A serine at the head of a helix, within an Asp-Ser-Leu motif, marks this site on a bacterial carrier domain-containing protein. The binder is a 118-residue nanobody, numbered sequentially along the chain rather than by an antibody scheme. All structures and outcomes here come from a computational model and have not been verified by measurement.

Target sequence: MSPNDLKLRDLLVEILLIDDEQYRDENGPDAIETWDSLAMVRIAMAVEEAFGYGMTPEEMVSLDSIGDIKAILRAHDTRFDG

Starting nanobody: QVQLQESGGGLVQAGGSLRLSCAASAALSDDWAMGWYRQAPGKERAAAAAALGPDRSDAADSVKGRFTISRDNAKNTVYLQMNSLKPEDTAVYYCAAFRIGPGSSVYWGQGTQVTVSS

Folding the sequences together gives this model.
Amino acid sequence: MSPNDLKLRDLLVEILLIDDEQYRDENGPDAIETWDSLAMVRIAMAVEEAFGYGMTPEEMVSLDSIGDIKAILRAHDTRFDG
Amino acid sequence: QVQLQESGGGLVQAGGSLRLSCAASAALSDDWAMGWYRQAPGKERAAAAAALGPDRSDAADSVKGRFTISRDNAKNTVYLQMNSLKPEDTAVYYCAAFRIGPGSSVYWGQGTQVTVSS
């Protein structure tokens, strides 16, 4: 698990009140009941602090999964490989 | 279609305070987030604070303890109280409203300039 995976997991676990096992690329708001619109903003603020990129509301409303967060961050020079 | 109208921006000395208001043209239910984004010169637009209903809110670490968001559903208005202002708070502040999930939408205001002089 890369350092950036650990950072993203830890912020999601804290904000969404989930278990480490729920940190999976396919999980998103449909699978995680605590992931509402305020949680999405909290995630965006924490991601900006941790990775330097602030997701827009347009990006936030189009997200379906943790994997989509990682895709956005990869497009803005964040690496998730070991 | 919901229109958002910001007010309250201006020029203020460092250490001063401003209160921004954002009035929505229609009521938004408590599953909508309403919040403030800011765009400093040469930077991307970023979240400053957001609220979901009157009791749930958060602010970005850079402004936490200095900025307080509140939402008055009876007036369809969200407020940003900005205290202890610093020159790095200089930005255009945009009101936004959005909801994730089915039927998601994003609404933006036109922005209000906040300038903090040293």

The serine is target Ser37. In the starting complex, the binder's CDR3 lies between it and target Pro57, Met60 and Val61, while CDR2 faces target Leu38, Val41 and Arg42. Each step makes replacements in the parent sequence, the best binder so far, and is compared with it.

In the first step, the Ile100Phe variant is predicted to lose affinity and is set aside. Binder Ile100, in CDR3, nestles among target Pro29, Trp35, Asp36, Ser37, Met40 and Val61, with a backbone hydrogen bond to Ser37. Phenylalanine keeps the bond and reaches target Met60 but leaves Trp35 and Asp36, suggesting that a flat ring fits this hollow less well.

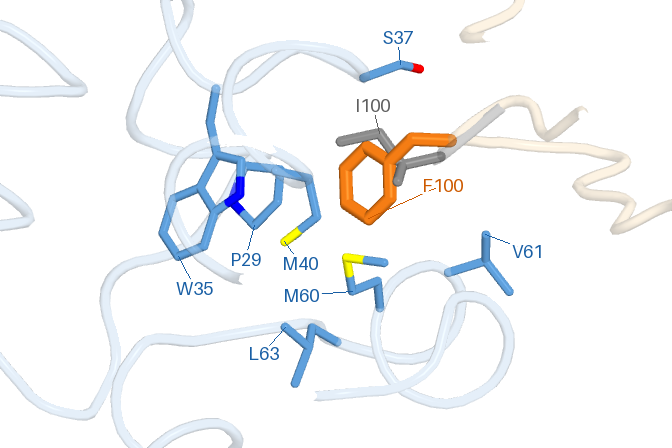
Ile100Phe near target Pro29, Trp35, Ser37 and Met60, with the old side chain gray, the new one orange and target residues blue. Dashes in these pictures mark polar contacts in a single prediction; the discussion ignores those that don't recur across predictions.

The Asp58Glu/Ser105Ala variant's engagement with the target likely intensifies, and it becomes the parent sequence. In CDR2, the longer glutamate preserves aspartate's salt bridge to target Arg42 and its contact with Met45. In CDR3, residue 105 only grazes target Val61 before and after. These contacts single out neither replacement.

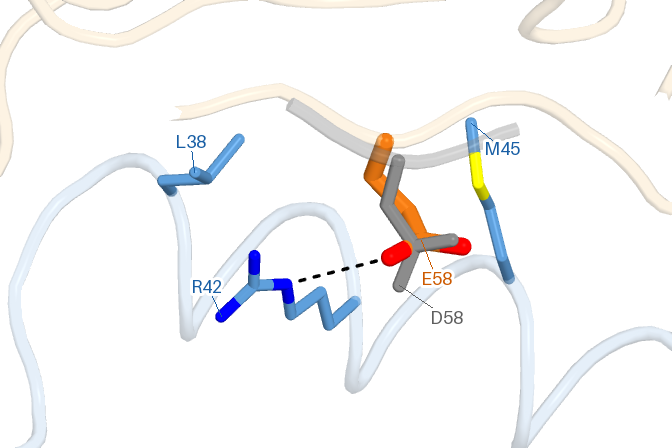
Asp58Glu beside target Leu38, Arg42 and Met45.

Engagement by Ile100Phe, now made in the new parent sequence, wanes in the model. The ring again exchanges target Trp35 and Asp36 for Met60, and binder Ala33 also loses contact with target Ser37. Isoleucine stays.

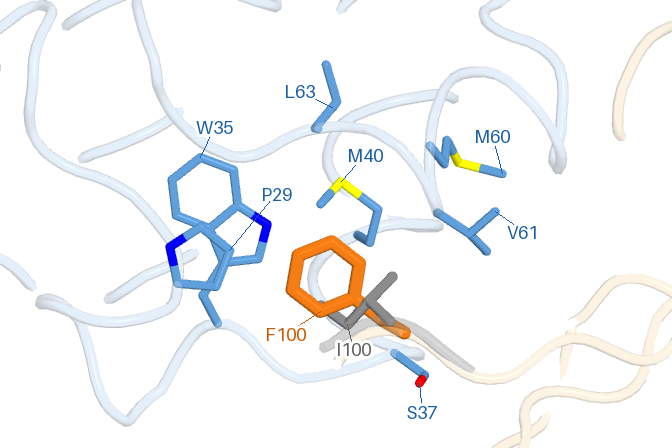
Ile100Phe among target Pro29, Trp35, Met40 and Met60.

As for Ile100Ala, the binder is expected to hold the target more loosely. Alanine retains the backbone bond to target Ser37 and touches Met40 and Val61, but no longer reaches Pro29, Trp35 or Asp36. It probably leaves the hollow underfilled, and is not adopted.

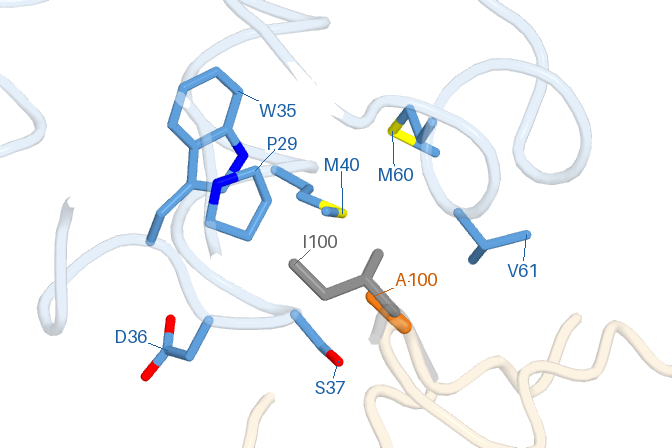
Ile100Ala with target Pro29, Trp35, Asp36 and Met40.

The Ala51Val variant is predicted to keep its affinity. Either side chain at this CDR2 position merely brushes target Leu38. Neighboring binder Leu52 gains contact with target Asp36 to no evident benefit, and the parent sequence stands.

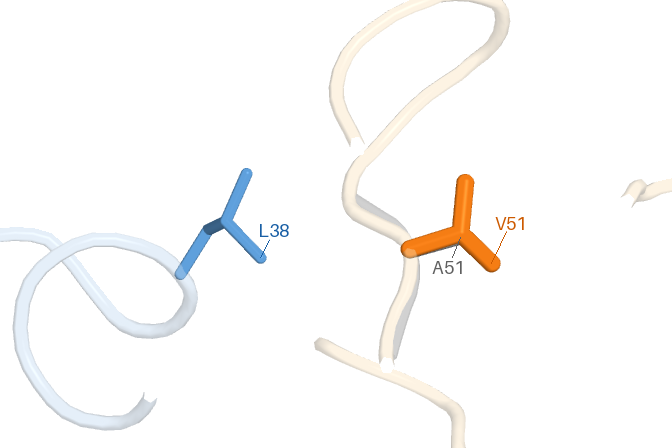
Ala51Val near target Leu38.

The Phe98Leu/Ile100Gln variant's engagement likely fades, so the pair is dropped. In CDR3, Leu98 keeps target Val41, Pro57 and Val61 but gives up Met60. Gln100 keeps Pro29, Met40 and the backbone bond to Ser37 but loses Trp35, Asp36 and Val61, which binder Ser104 now meets. A polar amide may suit this largely nonpolar hollow poorly, though this step cannot separate the replacements.

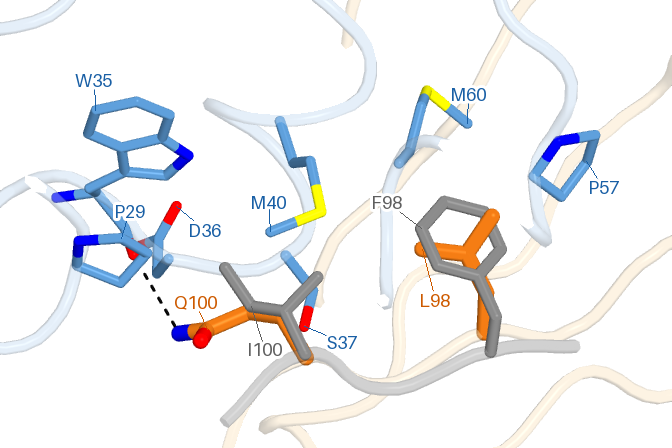
Phe98Leu/Ile100Gln with target Trp35, Ser37, Met40, Pro57 and Met60.

Modelled engagement by the Arg99Val variant persists unchanged. This CDR3 residue only skims target Ser37 and Val61 in either form, so removing the charge breaks no salt bridge with the target. Arginine remains.

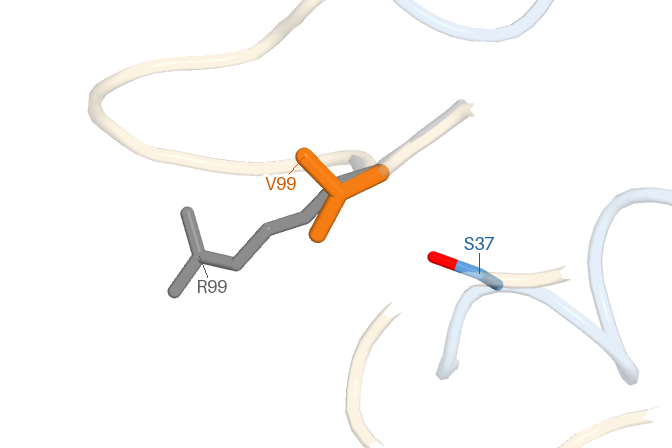
Arg99Val near target Ser37.

With Arg56Lys, the binder is expected to bind much as the parent sequence does, and is not advanced. Lysine in CDR2 still leans on target Leu38 but loses both the salt bridge to Asp36 and the proximity to like-charged Arg42. The lost attraction and relieved repulsion may cancel.

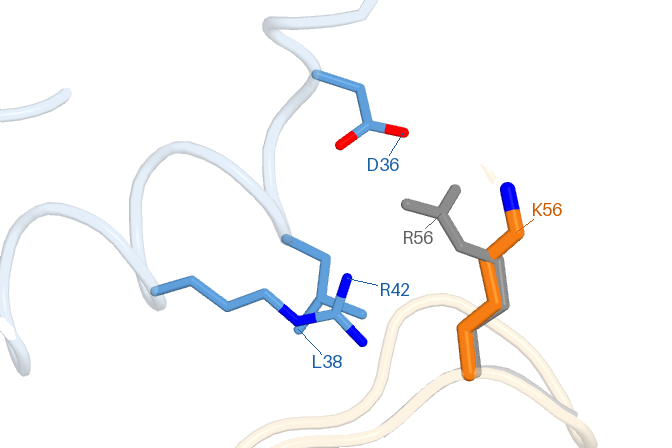
Arg56Lys beside target Asp36, Leu38 and Arg42.

The Ala50Ile/Ser104Arg variant keeps its computed affinity. Ile50 in CDR2 rests on target Val41, as alanine does. Where Ser104 in CDR3 hardly meets target Val61, arginine lies against it, hydrogen-bonds to its backbone and forms a salt bridge with Asp64. Binder Ala33, however, leaves target Ser37. The added contacts bring no net gain, and neither replacement is kept.

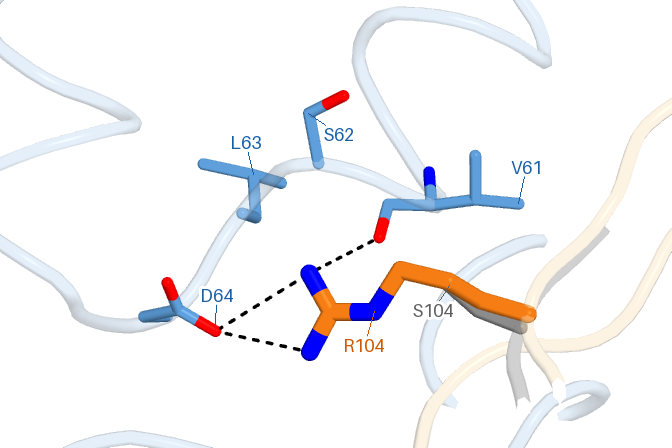
Ser104Arg with target Val61, Ser62, Leu63 and Asp64.

With Phe98Leu alone, engagement likely intensifies, and the replacement enters the parent sequence. Leucine gives up target Met60 while holding Val41, Pro57 and Val61, so a smaller aliphatic side chain may settle more easily between these helices. This points to glutamine as the liability in Phe98Leu/Ile100Gln.

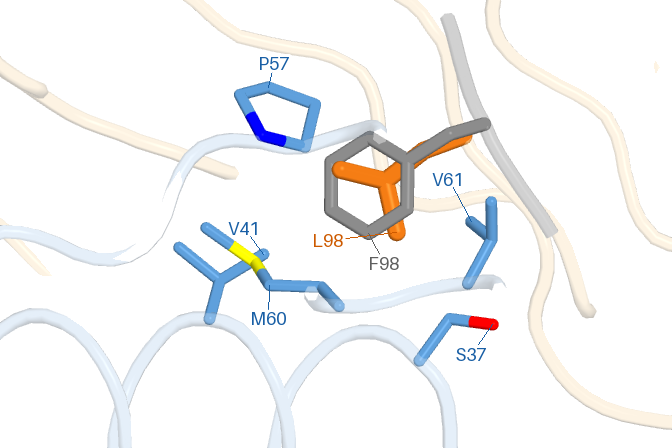
Phe98Leu among target Val41, Pro57, Met60 and Val61.

Engagement by the Glu58Asp reversion is predicted to hold steady. Both acids pair with target Arg42. Aspartate adds a contact with Met45 that glutamate lacks in this parent sequence, and binder Leu98 reaches target Ser37. Side-chain length seems to matter little here, and glutamate stays.

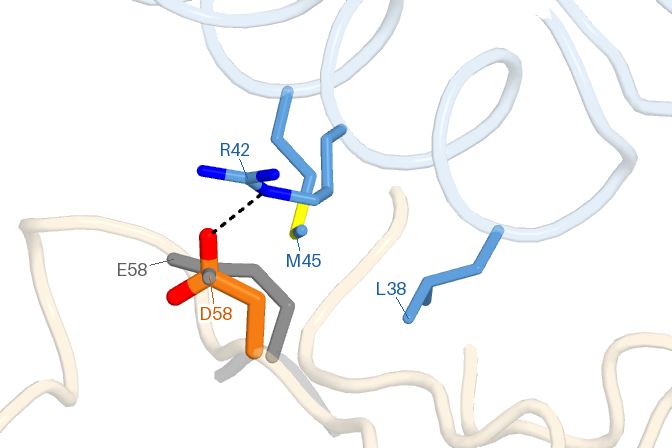
Glu58Asp beside target Arg42 and Met45.

For Ser104Gly, modelled binding matches that of the parent sequence. Serine's glancing contact with target Val61 disappears without apparent cost, suggesting that it contributes little. The replacement is not taken up.

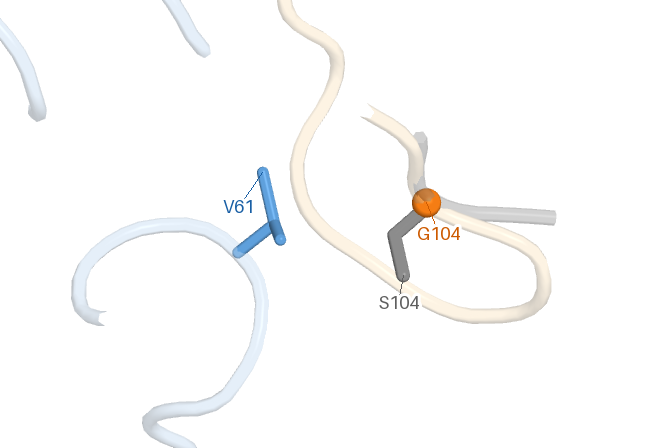
Ser104Gly near target Val61.

The Arg99Leu variant is predicted to gain affinity and becomes the parent sequence. Leucine, like arginine, only skims target Ser37 and Val61. Elsewhere, binder Leu98 loses target Pro57 and binder Arg56 nears target Arg42. The contacts do not explain the gain, nor does charge removal alone, since valine gave none.

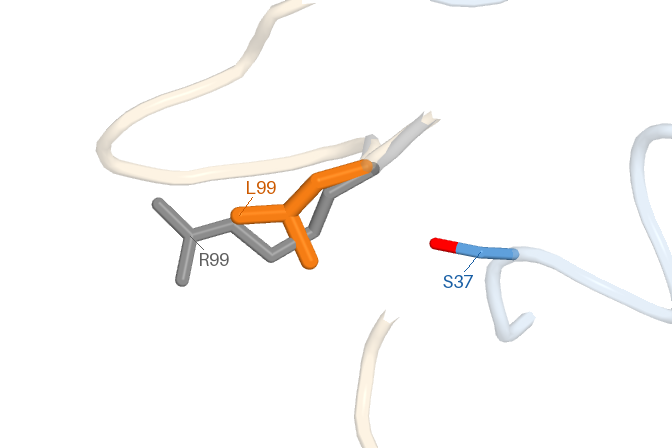
Arg99Leu near target Ser37.

The Pro54Asp variant's engagement likely remains steady. Neither residue at this CDR2 position makes lasting contact with the target. Although binder Leu98 picks up target Ser37 and Pro57, proline is retained.

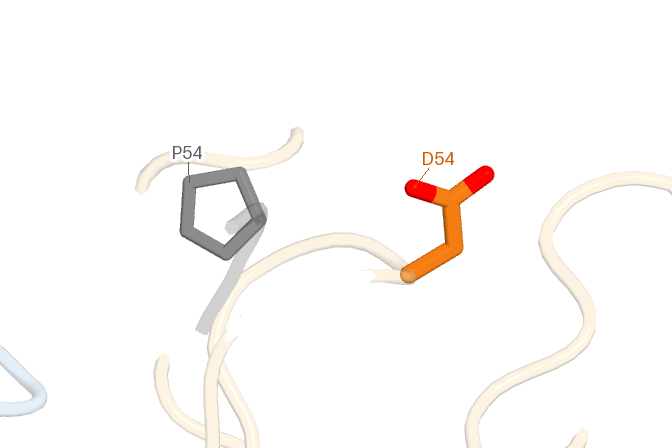
Pro54Asp, with the old binder laid onto the new pose and no target residue close enough to draw.

Computed engagement by the Ala51Gly/Glu58Asp variant persists unchanged, and the parent sequence stands. Ala51, which by now rests on target Val41, gives way to a glycine that just brushes Leu38, while Asp58 keeps the Arg42 salt bridge and adds Met45. Binder Leu98 gains target Ser37 and Pro57, and binder Arg56 moves away from target Arg42. Small gains and losses may balance.

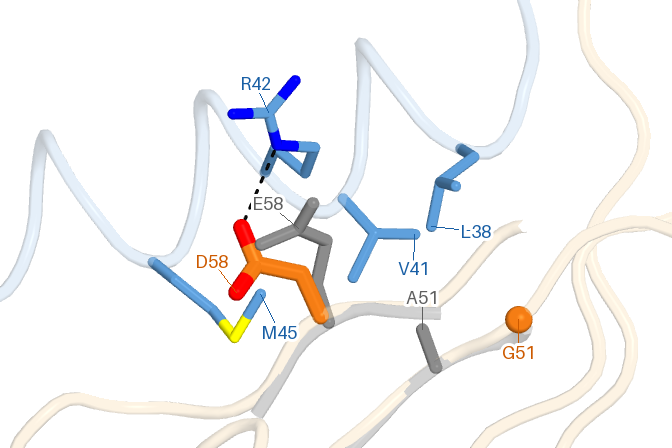
Ala51Gly/Glu58Asp with target Leu38, Val41, Arg42 and Met45.

As for Leu99Thr/Ile100Leu, the binder is expected to bind far more loosely, and the pair is discarded. Thr99 stays as peripheral as leucine. Leu100 loses target Pro29 and the backbone bond to Ser37, and binder Leu98 comes off target Val41. Moving the side-chain branch at 100 may unseat the loop, although threonine could share responsibility.

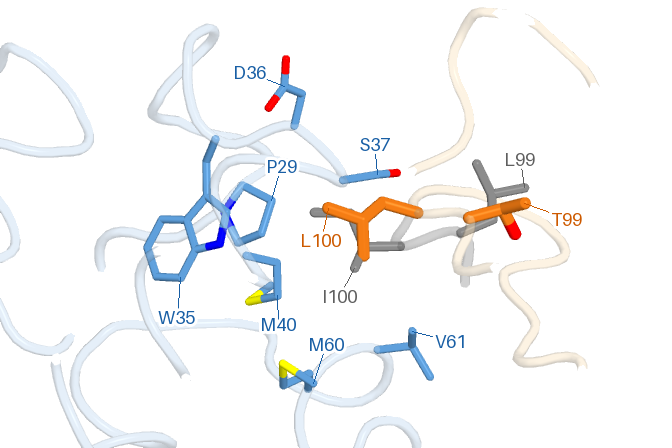
Leu99Thr/Ile100Leu with target Pro29, Trp35, Ser37 and Met40.

The Leu98Trp variant loses a great deal of predicted affinity and is set aside. Tryptophan keeps target Val41, Met60 and Val61 and adds a hydrogen bond to the Ser37 backbone, while binder Leu52 and Ser104 gain target Asp36 and Val61, respectively. These contacts do not account for the loss, but crowding would fit the order of leucine, then phenylalanine, then tryptophan.

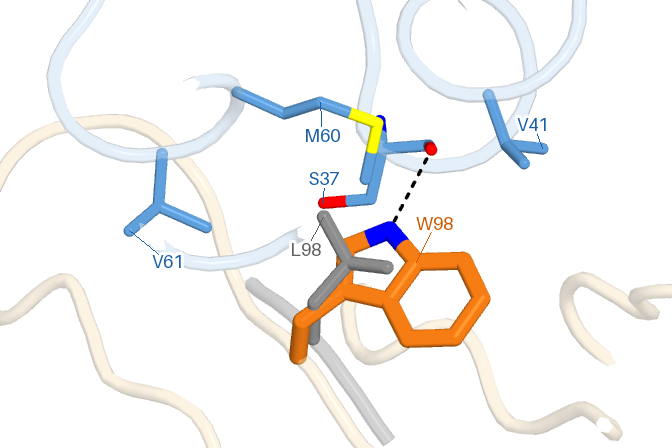
Leu98Trp among target Ser37, Val41, Met60 and Val61.

The Ala51Pro variant's engagement likely fades, and alanine stays. Proline adds target Leu38 to the Val41 contact, binder Ala50 gains target Met45, binder Leu98 regains target Pro57, and binder Asp61 moves clear of like-charged target Glu49. However, binder Glu58 no longer lies snugly against target Arg42. Because valine and glycine are tolerated, proline's backbone constraint may be distorting CDR2.

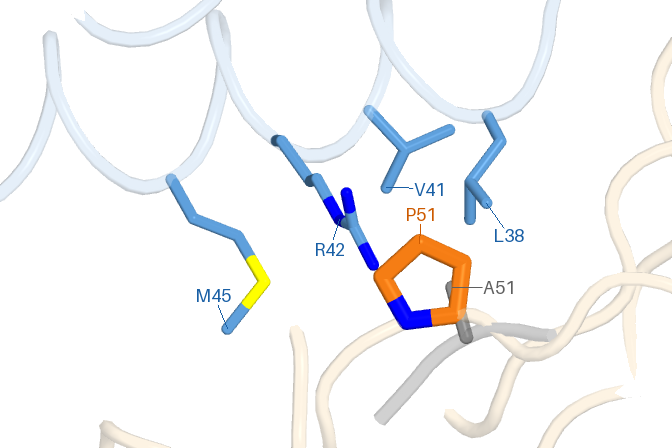
Ala51Pro with target Leu38, Val41, Arg42 and Met45.

Engagement by the Leu52Gly variant intensifies in the model, and the replacement is kept. In this parent sequence, the CDR2 leucine only grazes target Leu38, as does glycine, while binder Leu98 recovers target Pro57. Shedding an underused side chain may let the loops settle, though the contacts offer limited evidence.

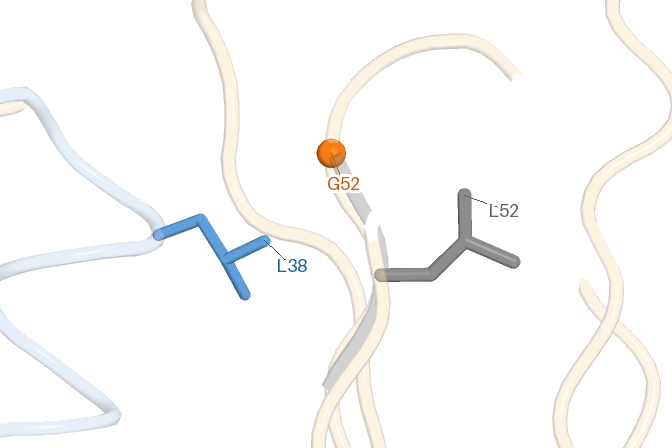
Leu52Gly near target Leu38.

The best design overall carries Leu52Gly/Asp58Glu/Phe98Leu/Arg99Leu/Ser105Ala. Its interface is modelled with confidence, and it is predicted to bind far better than the starting nanobody.

Final sequence: QVQLQESGGGLVQAGGSLRLSCAASAALSDDWAMGWYRQAPGKERAAAAAAGGPDRSEAADSVKGRFTISRDNAKNTVYLQMNSLKPEDTAVYYCAALLIGPGSAVYWGQGTQVTVSS

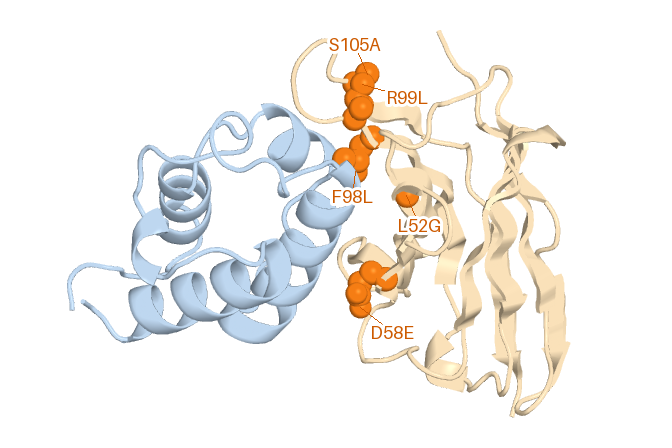
The whole final complex, with the target pale blue, the binder pale orange and side chains that differ from the start as orange spheres.

Against this target, the predictions favor well-fitted aliphatic side chains in CDR3. Binder position 100 is best served by isoleucine, which fills the hollow around target Pro29, Trp35 and Met40 and keeps the backbone bond to Ser37. Position 98 prefers leucine against target Val41, Pro57 and Val61. In CDR2, either acid at 58 pairs with target Arg42, and either arginine or lysine serves at 56. Leucine at 99 and glycine at 52 are favored despite little direct contact, while 54 and 104 appear permissive.

Binder Asp31 and Ala33 at target Ser37, and binder Tyr37, Val106 and Trp108 around target Pro57, support the final interface but are untested. The predictions argue against aromatic bulk at binder 98 or 100, alanine at 100 and proline at 51. Glutamine and leucine at 100 are also suspect, although each appears only alongside another replacement.